The target is a halobacterial output domain-containing protein from Haloferacaceae.

Target sequence: MAEPYLSHPVRHIRDDPIADESASLVVELAADEHYDDLVATVANLDGSVDRDLGFSSHLVTLPQTAVADLCSLDFLDRVETADTISLGVEPDATEGVGDDE

Starting binder: RRLRRRLRRMRRIRRYFRRNYRSRFRRARLGGDLILRVTFEDDGLGWRAIFTISEDGSVTAVISAADPDITDEDLSALTARISAALREIL

Predicted structure:
């Protein structure tokens, strides 16, 4: 049985979770066919699969107390803590002009 | 033309990481989005960043702690530094 690679911060959260706090994780699946299983499991753990990142990777949010259960899944290759940055220009009224050549 | 604008943003992201980190890049498409994965080092520690450049031009980056020695404090500090730098160039 292969176990996923867990980064140090993930192992710390697994072993000493803070009640009432969430974790944001990047989860890499062993194969894309496991996506539906990931979504179902995360939902049962009161979390969400927030974004498909490509490369068999997904951004997941869940309670820290649930991280141990997530890490026990045998179809994961890697779990890492993550931060998300929203950058760039939000669409605005200039896109509504529709005047590109 | 929208594709040209998104490719220009991708080039700016790649340039930033080449100038500031030892970095490697992979590109992908996910539906209508352009995806750029950056694997890079900072102070000898390994990191990943996955950029999603959406059809509407918005950019989202997910930075993850790929090295076992990275702490939560390290992740927060790097994320803040990269966020500030990228807001200047994008």
């Amino acid at each position: 049985m292969a176990e996923p690679y867990l980064s140090h911060p993930v192992r710390h959260i697994r072993d000493d979770p803070i009640a009432d706090e969430s974790a944001s994780l990047v989860v890499e699946l062993a194969a894309d066919e496991h996506y539906d299983d990931l979504v179902a499991t995360v939902a049962n753990l009161d979390g969400s699969v927030d974004r498909d990142l490509g490369f068999s990777s997904h951004l997941v949010t869940l309670p820290q107390t649930a991280v141990a259960d997530l890490c026990s899944l045998d179809f994961l290759d890697r779990v890492e803590t993550a931060d998300t940055i929203s950058l760039g220009v939000e669409p605005d009224a200039t896109e509504g002009v529709g005047d590109d050549e | 033309r929208r594709l040209r604008r998104r490719l220009r943003r991708m080039r700016r992201i790649r340039r930033y990481f080449r100038r500031n980190y030892r970095s490697r890049f992979r590109r992908a498409r996910l539906g209508g989005d352009l995806i750029l994965r950056v694997t890079f080092e900072d102070d000898g520690l390994g990191w990943r960043a996955i950029f999603t450049i959406s059809e509407d031009g918005s950019v989202t980056a997910v930075i993850s702690a790929a090295d076992p020695d990275i702490t939560d404090e390290d992740l927060s500090a790097l994320t803040a530094r990269i966020s500030a730098a990228l807001r200047e160039i994008l």

All structures and binding outcomes here are predictions, with no experimental measurement behind them.

## Binder positions 28 and 75

The first mutant has tyrosine in place of Ala28, which touches the target's Phe55, and histidine in place of Leu75, which lies against target Thr81, Ala82 and Asp83. This pair tends to worsen predicted binding. Tyr28 adds target Gly54, but His75 retains only Asp83, and the binder's Ala65 loses its backbone hydrogen bond to Thr81. Looser packing there may be responsible.

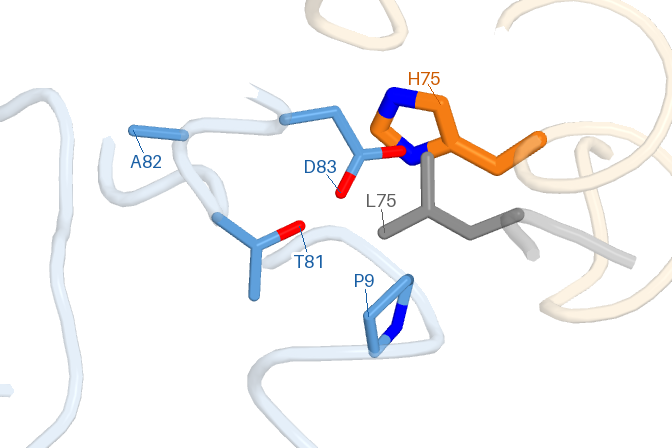
Histidine (orange) in place of Leu75 (gray), with target Pro9, Thr81, Ala82 and Asp83 in blue. In every panel, a dashed line is a polar contact in that particular model; the text goes by what most predictions agree on, which may be fewer bonds.

## Positions 27, 48 and 75

Here lysine stands in place of Leu75, serine in place of Arg27, which grazes target Phe55, and methionine in place of Arg48, which pairs with target Glu28. The model shows a loss in affinity relative to the parent, still the starting design. Lys75 hydrogen-bonds to target Thr81 but leaves Ala82, and Met48 cannot form a salt bridge. Either loss could matter.

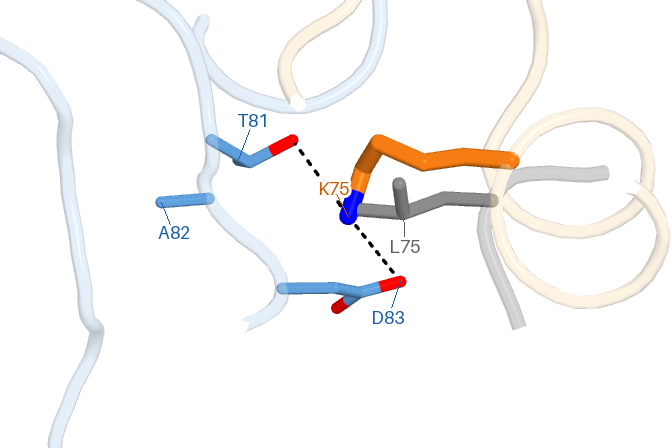
Lysine in place of Leu75, beside target Thr81, Ala82 and Asp83.

## Positions 2, 61 and 75

Tryptophan in place of Leu75 accompanies glutamine in place of Arg2, which has no lasting contact, and serine in place of Ala61, whose backbone pairs with target Ile85. Predicted binding goes down. Trp75 keeps leucine's partners, but the binder's Ala65 and Thr79 lose hydrogen bonds to target Thr81 and Asp83, perhaps displaced by the large ring.

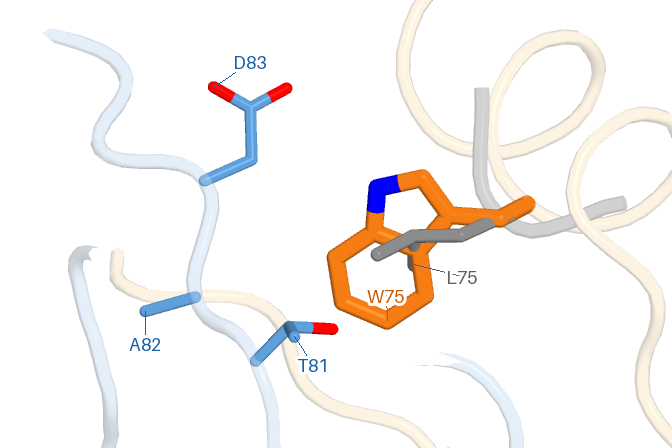
Tryptophan in place of Leu75, beside target Thr81, Ala82 and Asp83.

## Positions 60 and 72

This mutant has isoleucine in place of Thr60, which rests on target Arg51, and serine in place of Asp72, which brushes target Pro9 and Thr81. The pair renders the binder far less sticky in prediction. No reliable pose emerges, so contacts cannot explain why.

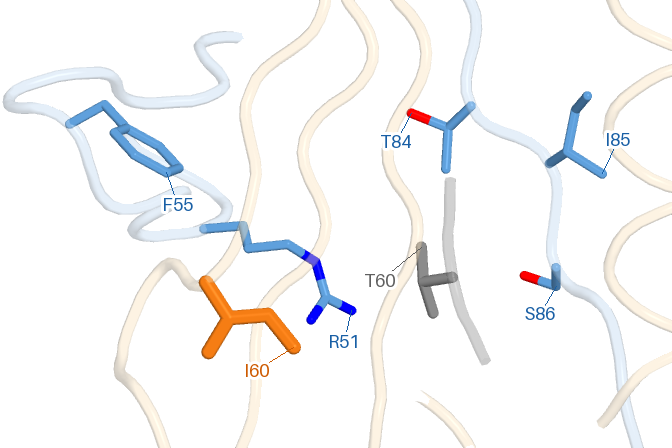
Isoleucine in place of Thr60, overlaid on the parent's pose near target Arg51, Thr84 and Ser86.

## Positions 60, 65 and 68

Consider isoleucine in place of Thr60 again, now with glutamate in place of Ala65, backbone-bonded to target Thr81, and aspartate in place of Pro68, which skims target Tyr5, His8 and Arg11. Predicted binding improves, and this mutant becomes the parent.

Glu65 hydrogen-bonds to target Ser7 and Thr81 and packs against Pro9 and Glu80. Asp68 forms a salt bridge with target Arg11 and hydrogen bonds to Tyr5 and the His8 backbone. Ile60 stays on target Arg51, while the binder's Arg48 switches from Glu28 to Glu80. The two carboxylates probably help by accepting hydrogen bonds from the target's N-terminal segment, although neither is tested alone.

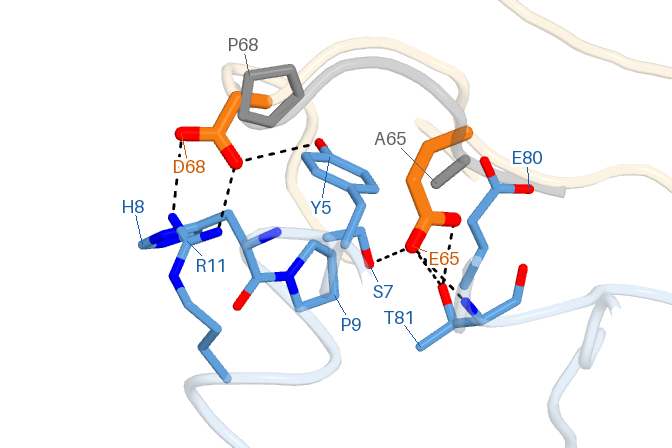
Glutamate in place of Ala65 and aspartate in place of Pro68, with target Tyr5, Ser7, Arg11 and Thr81.

## Positions 8 and 65

After placing glutamine at Arg8, which has no stable contact, and arginine at Glu65, which bonds to target Ser7 and Thr81, the binder shows a predicted loss in affinity. Arg65 still reaches target Pro9 and Thr81 but not Ser7, plausibly because its side chain cannot accept hydrogen bonds.

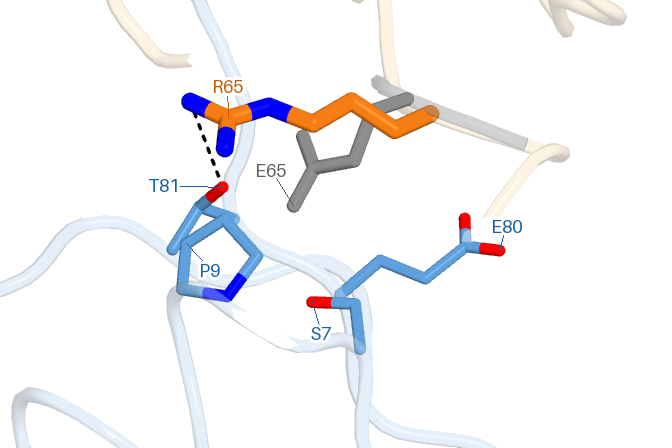
Arginine in place of Glu65, near target Ser7, Pro9 and Thr81.

## Positions 48 and 50

Glutamate goes in place of Arg48, which pairs with target Glu80 close to Arg78, and methionine in place of Ile50, which touches target Leu53. Computed binding falls. Met50 adds target Phe55, and Glu48 bridges to target Arg78 but now faces Glu80, against which the binder's Ser64 no longer packs. Reversing the charge seems merely to exchange one repulsion for another.

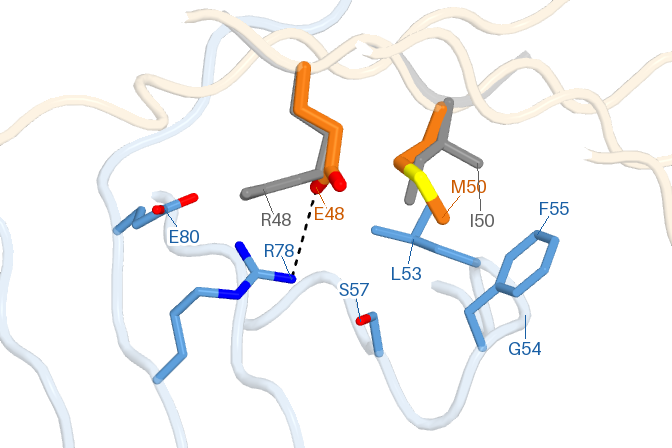
Methionine in place of Ile50 and glutamate in place of Arg48, with target Leu53, Phe55, Arg78 and Glu80.

## Positions 37, 61 and 65

This mutant combines tyrosine in place of Arg37, on target Phe55, asparagine in place of Ala61, paired with target Ile85, and glutamine in place of the hydrogen-bonding Glu65. The model finds it much less sticky. Gln65 keeps only target Pro9, and Asn61 packs on target Ile85 while the binder's Ile63 ceases to. The missing hydrogen bonds likely contribute.

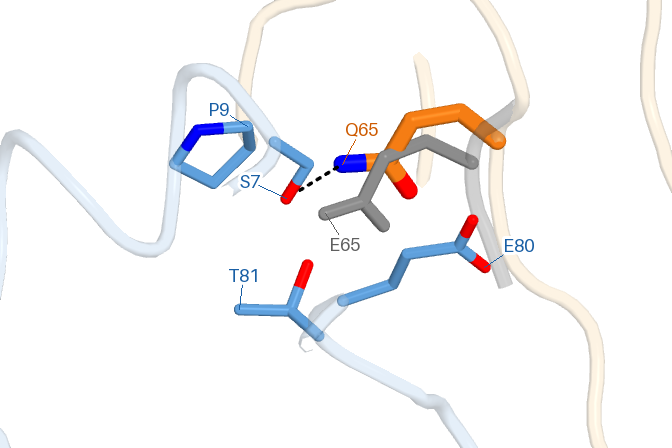
Glutamine in place of Glu65, near target Ser7, Pro9 and Thr81.

## Positions 61 and 65

Consider valine in place of Ala61 and lysine in place of Glu65, the partners of target Ile85 and of Ser7 and Thr81, respectively. These tend to weaken predicted binding. Lys65 holds only target Pro9, and Val61 takes over from the binder's Ile63 in packing on Ile85. Lost hydrogen bonding or crowding could be the cause.

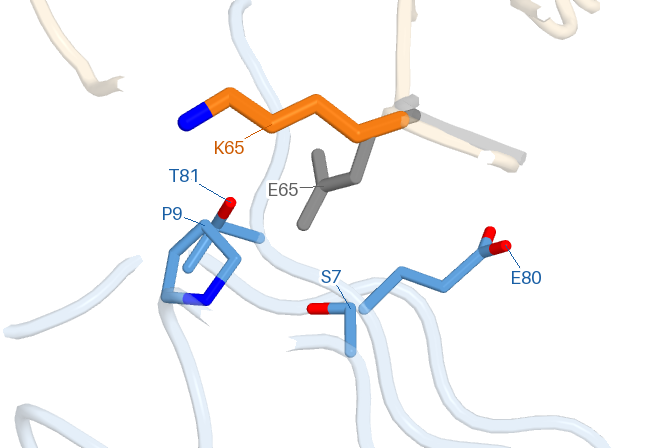
Lysine in place of Glu65, near target Ser7, Pro9 and Thr81.

## Positions 52, 63 and 70

Valine stands in place of both Thr52, barely reaching target Arg51, and Ile70, barely reaching target His8 and Pro9. Leucine stands in place of Ile63, which meets target Asp83 and Ile85. Predicted affinity roughly equals the parent's, and the parent is retained. Leu63 preserves both contacts, as expected of a conservative mutation.

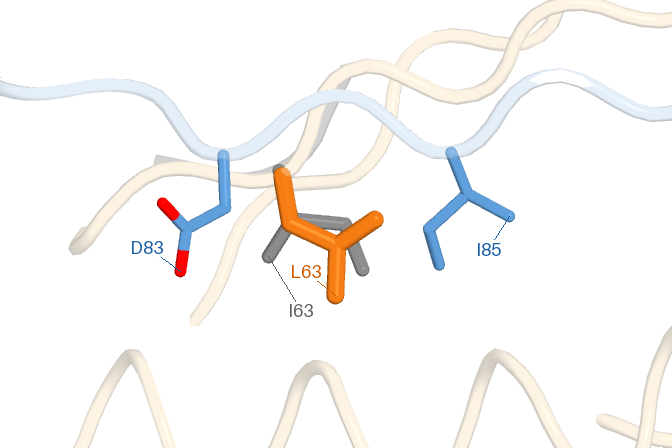
Leucine in place of Ile63, with target Asp83 and Ile85.

## Positions 37 and 65

With tryptophan in place of Arg37, which lies on target Phe55, and glutamine again in place of Glu65, modelled binding goes down. Trp37 adds target Leu53 and Ser57, but the binder's Ile35 loses Phe55. Gln65 bonds to target Thr81 yet misses Ser7, suggesting that a neutral amide imitates the carboxylate poorly.

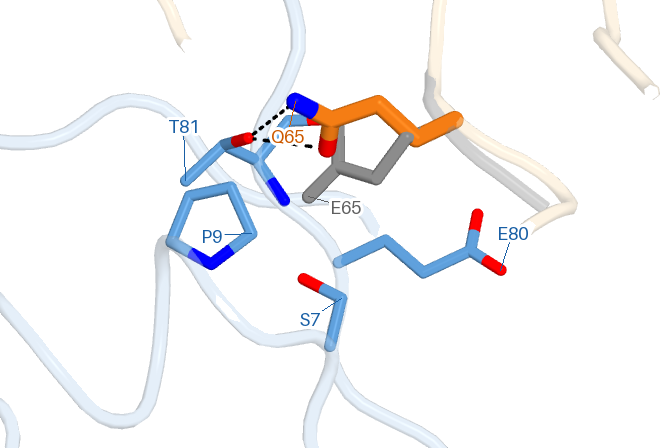
Glutamine in place of Glu65, beside target Ser7, Pro9, Glu80 and Thr81.

## Positions 48 and 75

Glutamine in place of Arg48, the partner of target Glu80, joins tyrosine in place of Leu75, which covers target Thr81 to Asp83. Together they make the binder less sticky in prediction. Tyr75 hydrogen-bonds to target Thr81, apparently too little to repay the lost salt bridge and Ala82 packing.

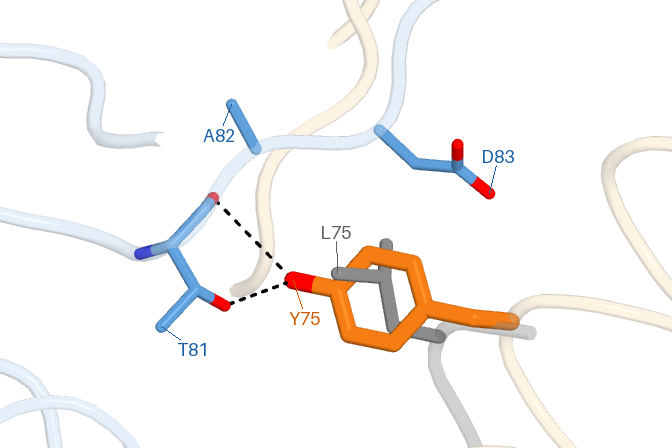
Tyrosine in place of Leu75, beside target Thr81, Ala82 and Asp83.

## Positions 28 and 35

Consider leucine in place of Ala28 and phenylalanine in place of Ile35, both neighbours of target Phe55. Predicted binding worsens. Both reach target Gly54, and Phe35 also Leu53, but the binder's Leu30 leaves target Asp52. This patch may have little room for extra bulk.

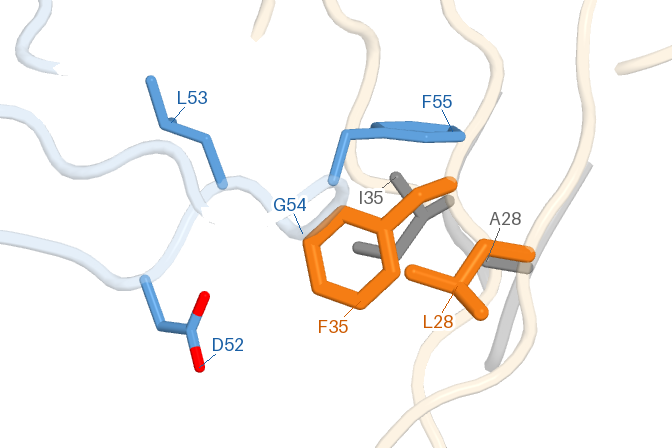
Phenylalanine in place of Ile35 and leucine in place of Ala28, against target Asp52 to Phe55.

## Positions 72 and 83

This mutant has serine in place of Asp72, at the fringe of target Pro9, and alanine in place of Ser83, which packs on target Ile85. It shows a large predicted loss in affinity. Its placement is uncertain, leaving the cause unresolved.

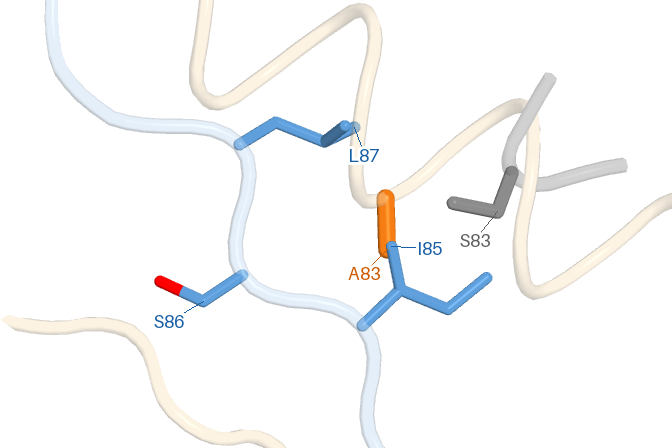
Alanine in place of Ser83, overlaid on the parent's pose near target Ile85, Ser86 and Leu87.

## Positions 35, 60 and 65

Tryptophan goes in place of Ile35, on target Phe55, glutamine in place of Ile60, on target Arg51, and threonine in place of Glu65, on target Ser7 and Thr81. Predicted binding drops sharply. Gln60 gains a hydrogen bond to Arg51, but Thr65 seems too short to engage glutamate's partners. As with Phe35, Trp35 spreads across target Leu53 and Gly54 while the binder's Leu30 loses Asp52.

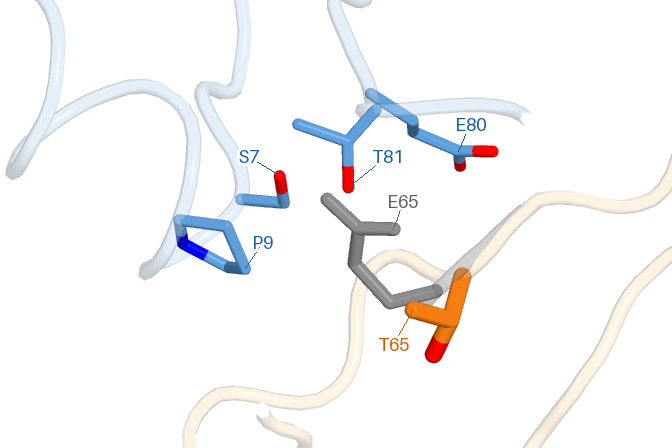
Threonine in place of Glu65, near target Ser7, Glu80 and Thr81.

## Positions 70 and 82

Valine in place of Ile70 returns, with leucine in place of Ile82, which only grazes target Ile85. The pair renders the binder stickier in prediction, and both mutations enter the parent. Contacts are essentially unchanged and do not explain the gain.

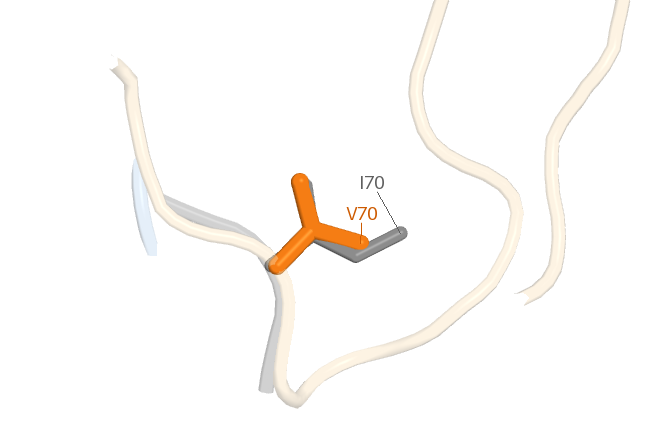
Valine in place of Ile70, with no target residue close enough to draw.

## Positions 54 and 72

Consider glutamate in place of Ser54 and serine in place of Asp72, neither of which steadily touches the target in this parent. Predicted binding improves, and both mutations are kept. Glu54 forms a salt bridge with target Arg51, and the binder's Ser58 and Val59 engage target Gly88, extending the strand pairing. The bridge is the likelier cause, since Ser72 barely meets target Pro9. Ser72 is evidently tolerated here, despite appearing in two much poorer mutants.

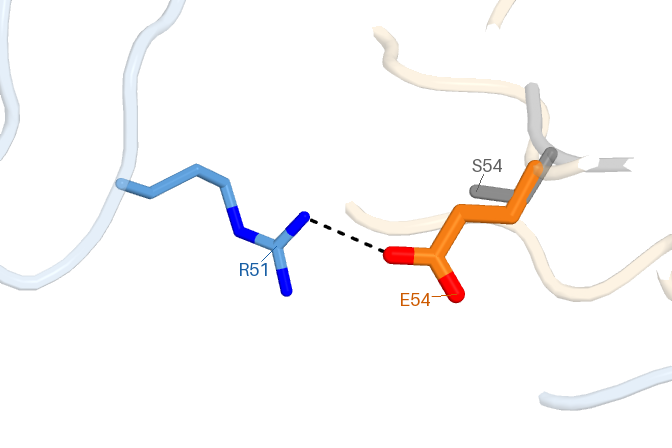
Glutamate in place of Ser54, with target Arg51.

## Positions 35 and 84

After introducing threonine in place of Ile35, which packs on target Phe55, and arginine in place of Ala84, which has no persistent contact, the binder shows a steep predicted loss in affinity. No dependable pose is found, so a cost from lost hydrophobic packing remains conjecture.

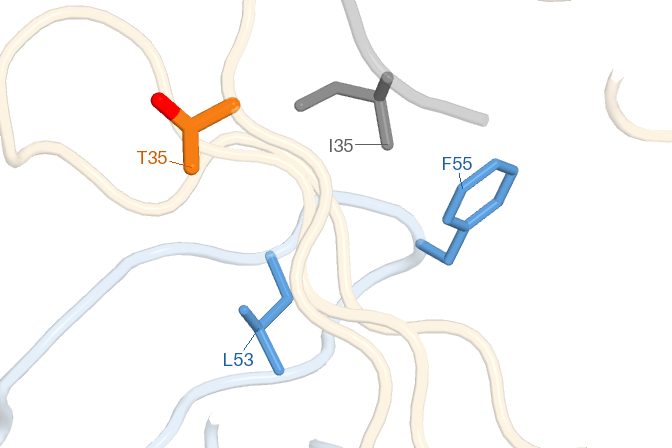
Threonine in place of Ile35, overlaid on the parent's pose near target Leu53 and Phe55.

## What the predictions favor

The best design carries Glu54, Ile60, Glu65, Asp68, Val70, Ser72 and Leu82. It is predicted to bind far better than the starting design, with a confidently modelled interface.

Final binder: RRLRRRLRRMRRIRRYFRRNYRSRFRRARLGGDLILRVTFEDDGLGWRAIFTIEEDGSVIAVISEADDDVTSEDLSALTARLSAALREIL

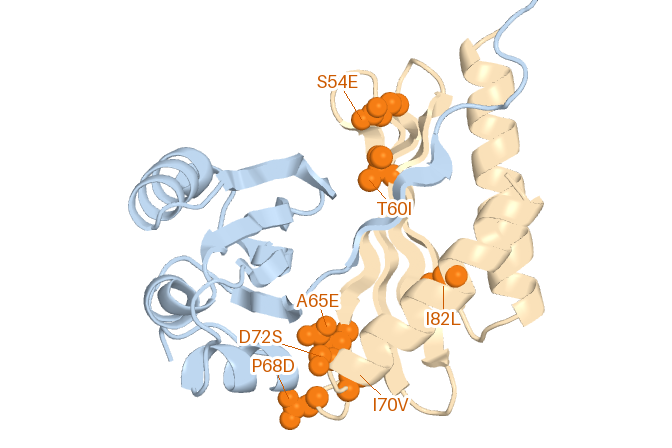
The final complex, with target in pale blue, binder in pale orange and mutated side chains as orange spheres.

The predictions favor a binder strand, residues 59 to 63, paired through its backbone with target Asp83, Ile85, Leu87 and Gly88. Compact hydrophobic side chains surround it: binder Ala28 and Ile35 on target Phe55, Ile50 and Val62 on Leu53, Ile63 or leucine on Ile85, and Leu75 on Thr81 to Asp83.

At the edges, the models prefer binder Glu65 for target Ser7 and Thr81, Asp68 for Tyr5 and Arg11, Glu54 for Arg51, and Arg48 for Glu80. Binder Arg5 and Arg9 also pair with target Glu95 and Glu90 in the final model.

The changes to avoid are replacing binder Glu65, Arg48 or Leu75, enlarging positions 28, 35 or 61, and possibly making position 35 polar. Because every mutant combines several mutations, these preferences are inferences from recurring patterns.